# Fitting a helical minibinder to a surface of loops

A surface made mostly of loops poses an awkward chemical problem. Exposed backbone groups need hydrogen-bond partners, while the greasy side chains between them favor being covered. A binder has to do both jobs without stranding polar atoms away from water.

Here that surface belongs to 3,4-dihydroxy-2-butanone 4-phosphate synthase, a riboflavin biosynthesis enzyme, from Buchnera aphidicola subsp. Schizaphis graminum. The binder has 69 residues and meets it mainly through its second and third helices. All structures are predicted, and the binding outcomes are computed from them rather than measured.

Target sequence: MNQTLLSEFGNPIERVKKAISALQLGEGIIILDDEKRENEGDLVFSSETMTVEQMALTIRYGSGIVCLCITESKRKKLNLPMMVKHNTSTYRTGFTVTIEASKGVSTGVSAKDRLTTIKTATADDAQPSDLNRPGHVFPLRANGGGILARAGHTEAAIEIVSLAGFKPYGVICELTNKDGSMSRTPEIIKFSKSKKMKILTIKDLILYVQNKK

Starting binder: MIEELKSLLDEFEEEIKEVDSDAARADLKMHMSYLKSAFKNGYNEDDMENTIIFVRGLIRLAKYFKAQQ

Modelled complex:
Amino acid sequence: MNQTLLSEFGNPIERVKKAISALQLGEGIIILDDEKRENEGDLVFSSETMTVEQMALTIRYGSGIVCLCITESKRKKLNLPMMVKHNTSTYRTGFTVTIEASKGVSTGVSAKDRLTTIKTATADDAQPSDLNRPGHVFPLRANGGGILARAGHTEAAIEIVSLAGFKPYGVICELTNKDGSMSRTPEIIKFSKSKKMKILTIKDLILYVQNKK
Amino acid sequence: MIEELKSLLDEFEEEIKEVDSDAARADLKMHMSYLKSAFKNGYNEDDMENTIIFVRGLIRLAKYFKAQQ
């Protein structure tokens, strides 16, 4: 279904290449997951290039839960315990405890403050003491096996941001409708066209990664 | 906006009670405590709007954790 509905944006490989190019220009992109999974669309940005204006857009049109996708090594370096027990093959998002920059923020809830928190957390020399808990940014630990091991937005964000040449830390937020319900494929396509944001599916990205080998 | 935020805070507090994960519930309870304190101290207009959006997100997140149980 989603593959057919996205044909106007190119074939699967073209959609991935366009999204990589958009990220390289500092733009955000939209990643749709499988209809059988969450059937959601996420705004995706590189942590290195995201602007305050892009964060404001994300907060305005998204769920209000701004997530920072990180590697297991970064999670350990920052000493961020997992928030939810992950104990089977069932799909679960890898939330850690929430974070706030210890300096340079006021209330922490604004676009500027959330971006400051993200920049603080993703710095190469970041230390656990640079972050207070709790906060307004929600780190997500990615599966170490990447998108081929887990076909989720967390792994997809890290994969495509890395393919674009950035550090393996992505910023994601689920798109929502004005009434607070989750945006589905028709609304997400409309948003993509309205904001001129590149769009792809997790399956597109999996195919791209498999074919690059 | 004040009455909307108060209603959302009441809803968030109720949703937390049903979250079984100790770590998730603890983080959400810390958020609840912070939000109650800030509500008593007052908000400027921009922080109020951002906080309303954030609390709506927290409510959905609590429901997500419950659905995973």

Each mutant is built on and compared with the template, meaning the best design so far.

## D27Q

What does D27Q do to binding? It enhances predicted binding, and the mutant becomes the template.

In helix 2, the binder's D27 lies against target M83 and T98, hydrogen bonding to both the side chain and backbone of T98. Glutamine keeps the M83 contact and the side-chain bond, and reaches target V97. A neutral amide may be easier to bury here than a carboxylate, although neighboring contacts also shift.

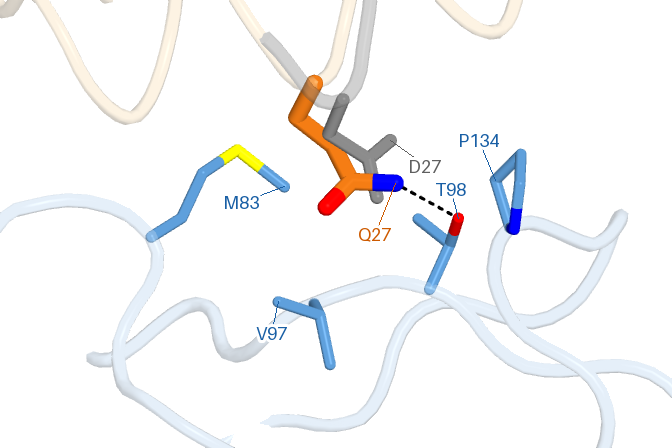
D27Q, with the old side chain in gray, the new one in orange, and target M83, V97, T98 and P134 in blue. Throughout, dashed lines are the polar contacts of just the one model drawn; the text follows the consensus of the predictions, so the two can differ.

## M30V and Y64L

Do M30V and Y64L hurt binding? Yes, the pair is predicted to hurt, so the template stays.

Binder position 30 touches target P134 with either side chain. In helix 3, however, leucine loses the hydrogen bonds from Y64 to target T93 and its packing against F95, leaving a backbone bond to R92. Losing the tyrosine is a plausible cause, but neither mutation is tested alone.

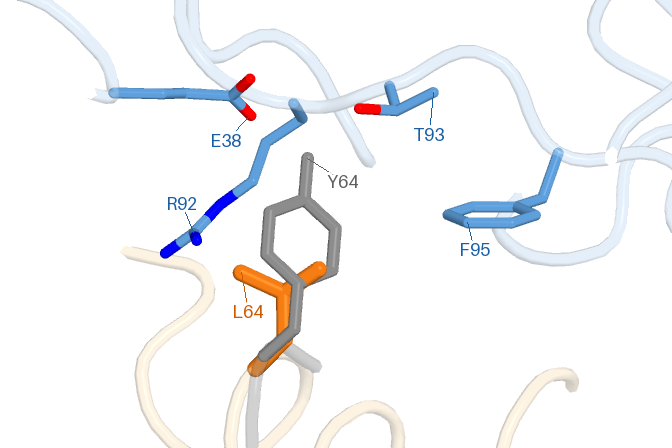
Y64L beside target R92, T93 and F95.

## M30V and F54E

Suppose you are deciding whether to order M30V with F54E: does it bind better or worse than the template? Much worse; predicted binding drops sharply.

The binder's F54, in helix 3, rests against target V109, H136 and F138. Glutamate trades that packing for a salt bridge to target R114, while binder V30 still touches target P134. In this model, the ion pair may not repay the lost ring contacts.

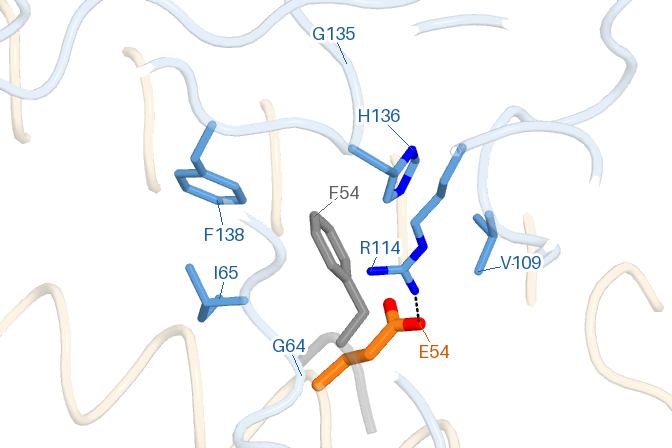
F54E among target V109, R114, H136 and F138.

## A24L, Q27N, F54E and Y64F

Is the mutant with A24L, Q27N, F54E and Y64F predicted to bind more strongly? No, it appears to bind far more weakly.

These changes affect both binding helices, removing the ring at binder position 54 and the hydroxyl at 64 while altering the residues facing target M83 and T98. No reliable bound arrangement emerges, so contacts cannot apportion the blame.

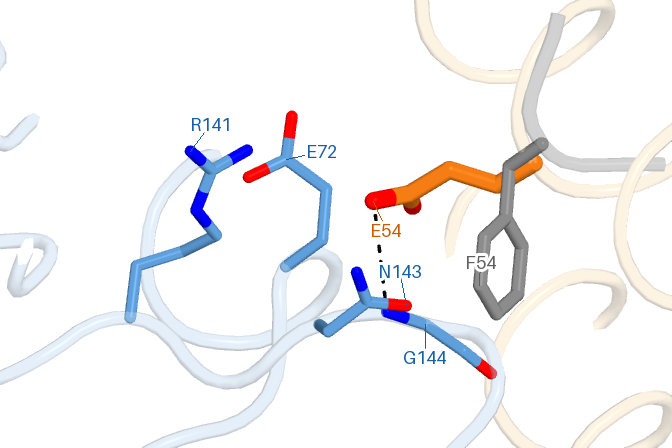
F54E, with the old binder overlaid on the new pose near target E72, R141, N143 and G144.

## F54E

Would F54E alone be worth keeping? No, predicted binding declines with it.

Binder E54 forms a salt bridge with target R114 and a hydrogen bond to H136, but the aromatic packing is gone. Helix 2 also loses contacts with target M83 and P134. Stripping water from a carboxylate is costly, which may outweigh the new bonds in this setting. The drop is milder than with M30V included, suggesting that valine adds to the harm.

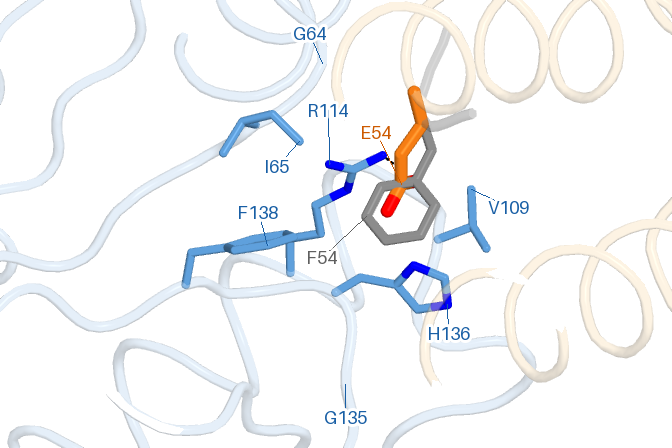
F54E with target R114, H136 and F138 nearby.

## A24V, G57M, F65Y and Q68E

What do A24V, G57M, F65Y and Q68E do to binding? They severely impair it in the prediction.

In the template, binder F65 sits against target M83, V84 and F95, while binder A24 meets target M83 and binder Q68 meets target R92. A hydroxyl might suit that greasy patch poorly, and methionine might crowd the space beside binder G57. With no trustworthy pose for the mutant, both ideas remain guesses.

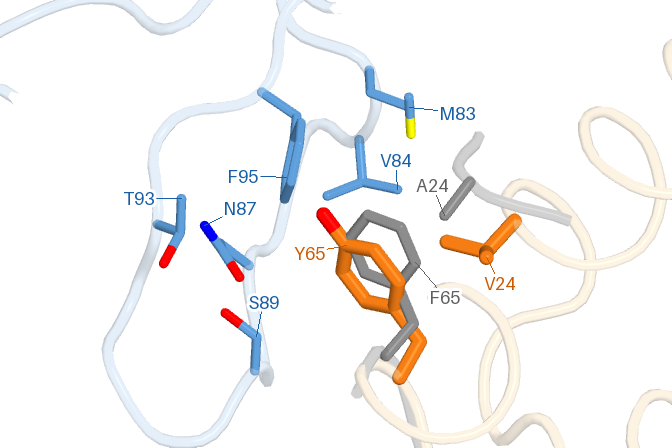
F65Y and A24V near target M83, V84, T93 and F95.

## R56Q

Does R56Q hurt binding? No, predicted binding is essentially unchanged, and the template is retained.

The binder's R56, in helix 3, only grazes target S63, and glutamine makes no lasting contact. A few contacts shift elsewhere, but this peripheral position seems to contribute little.

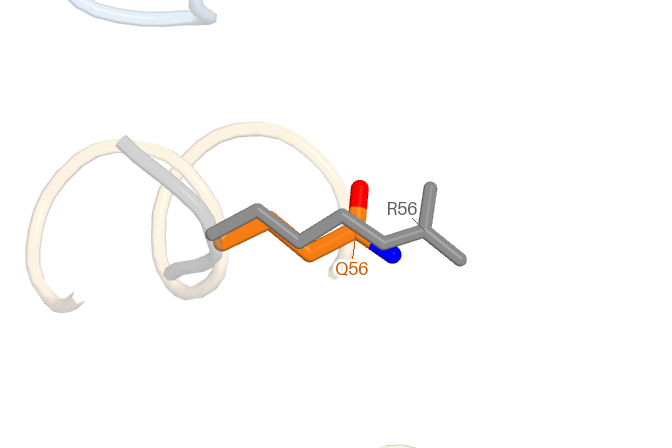
R56Q, with no target residue close enough to draw.

## F54E and Y64F

If you ordered F54E with Y64F, would it bind better or worse than the template? Far worse; computed binding falls steeply.

The mutant has no dependable pose. Since it fares worse than F54E alone, the hydroxyl of binder Y64 seems to matter in this background, probably through its hydrogen bonds to target T93.

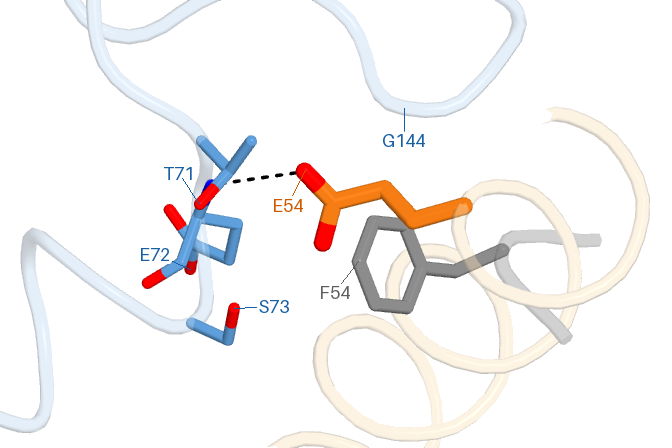
F54E, with the old binder superimposed on the new pose near target T71, E72, S73 and G144.

## K36E and F54E

Is the mutant with K36E and F54E predicted to bind more strongly? Yes, it appears to bind far more strongly, and both mutations enter the template.

Binder E54 now combines its salt bridge to target R114 and hydrogen bond to H136 with packing against H136 and F138. Helix 2 resettles too, bringing binder A23 against target M83 and V97 while binder A24 loses contact.

Because F54E alone is harmful, K36E makes the difference. Yet position 36, in helix 2, has no stable target contact as either residue, so direct contacts do not explain the rescue. The charge reversal might act through longer-range electrostatics or the positioning of the helices.

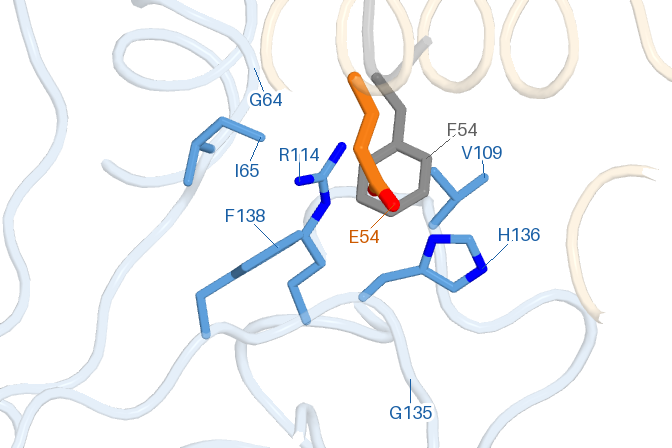
F54E surrounded by target I65, V109, R114, H136 and F138.

## A24L, Q27N, H31L and I52L

Would A24L, Q27N, H31L and I52L be worth keeping? Yes, predicted binding improves slightly, and all four are carried forward.

Binder L24 reaches target M83, which alanine no longer touches. The shorter N27 preserves glutamine's hydrogen bonds to target T98 and the G135 backbone. Before and after, binder position 31 only brushes target H136, and position 52 makes no persistent contact. Extra hydrophobic cover for M83 could explain the gain, though no mutant isolates it.

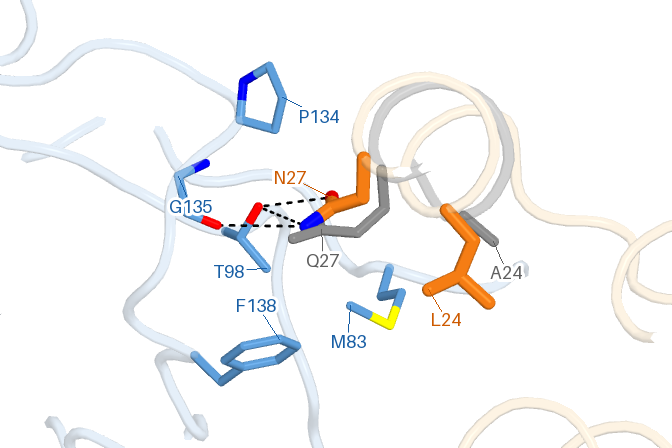
Q27N and A24L beside target M83, T98, P134 and G135.

## A23M and N50Y

What do A23M and N50Y do to binding? They leave predicted binding about the same and are not adopted.

Binder M23 adds target P81 to the existing M83 and V97 contacts. Binder Y50 keeps target I59 and V109 and extends to the target's R60, S110 and A111. Meanwhile, binder E54 loses its packing against target F138, and binder Y64 loses a hydrogen bond to target T93. The gains may simply be offset by such losses.

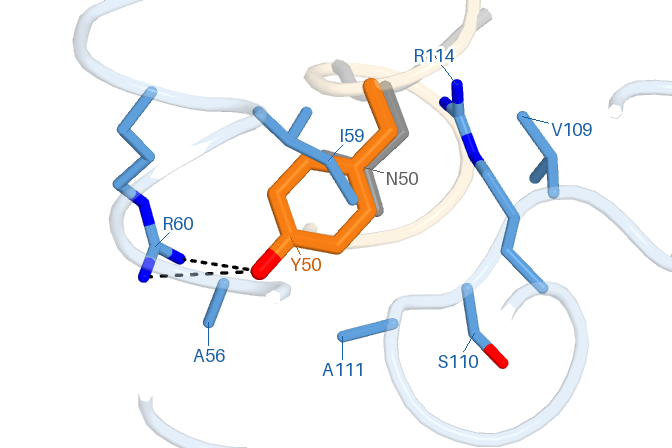
N50Y among target I59, R60, V109, S110 and A111.

## N27D

Does N27D hurt binding? Yes, it is predicted to hurt badly.

The binder's N27 hydrogen bonds to target T98 and the G135 backbone. Aspartate is nearly the same shape, but its side chain is charged and cannot donate a hydrogen bond. Either difference might matter in this template, though the mutant yields no credible pose to inspect.

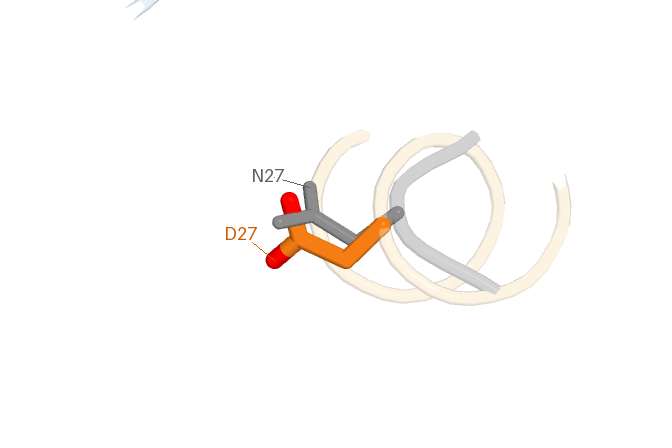
N27D, with the old binder laid over the new pose and no target residue near enough to draw.

## A26L, N44D, Y64K and Q68Y

Would an order for A26L, N44D, Y64K and Q68Y buy better or worse binding? Much worse, according to the prediction.

In the template, binder A26 touches target P134, binder Y64 bonds to target T93, and binder Q68 bonds to target R92. The binder's loop residue N44 has no regular partner. Disturbing neighboring polar anchors on helix 3 could be costly, but the new pose is too uncertain to tell.

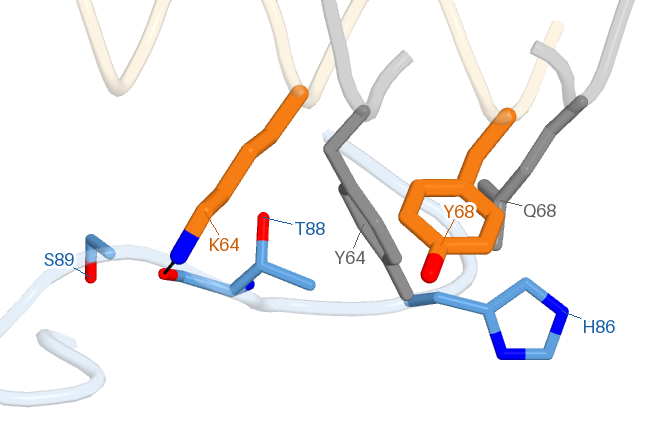
Y64K and Q68Y, with the old binder overlaid on the new pose near target H86, T88 and S89.

## N27D, L31H, F39M and L52I

Is the mutant with N27D, L31H, F39M and L52I predicted to bind more strongly? No, it appears comparable, so the template stands.

Binder D27 keeps a hydrogen bond to target T98 but lacks the one to G135. Binder H31 only skims target H136, and binder positions 39 and 52 make no sustained contact. Together, the accompanying mutations offset the damage of N27D. Histidine, one helical turn from the aspartate, might help accommodate its charge, but the contacts do not establish this.

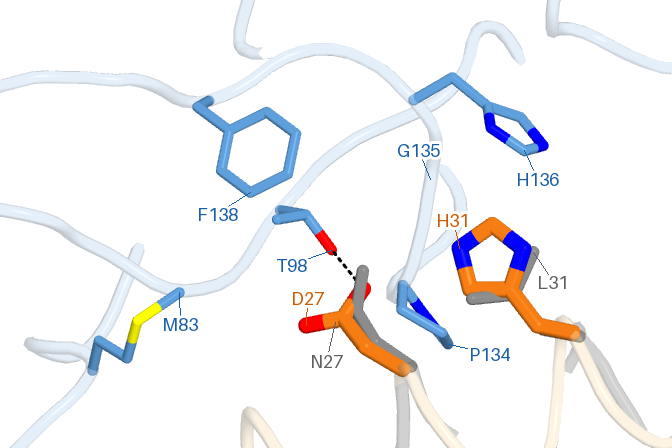
N27D and L31H near target T98, P134, G135 and H136.

## The resulting design

The best design carries A24L, D27N, H31L, K36E, I52L and F54E relative to the start. It is predicted to bind far better than the starting binder, with a confidently modelled interface.

Final binder: MIEELKSLLDEFEEEIKEVDSDALRANLKMLMSYLESAFKNGYNEDDMENTLIEVRGLIRLAKYFKAQQ

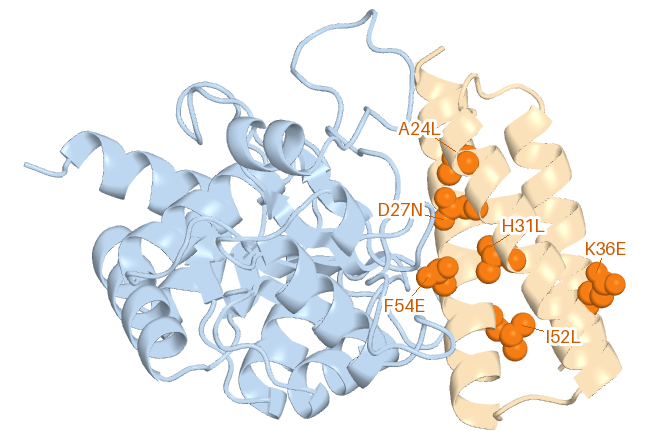
The whole final complex, with the target in pale blue, the binder in pale orange, and side chains that differ from the start as orange spheres.

## What this target wants

The predictions favor hydrophobic side chains over the target's M83, V84, F95 and F138, supplied by binder A23, L24, L58, L61 and F65. Around them, they favor specific polar partners: a neutral amide at binder position 27 for target T98 and G135, tyrosine at 64 for target T93, and probably glutamine at 68 for target R92. Glutamate at binder position 54 suits target R114 and H136, but among these mutants it beats phenylalanine only alongside K36E.

The models argue against F54E or N27D in isolation, and every mutant that replaces binder Y64 fares worse, though always with other changes present. Extra bulk at binder positions 23 and 50 brings no net predicted gain. Above all, the predictions favor judging charged residues in combination, since the same carboxylate can fare very differently depending on the rest of the binder.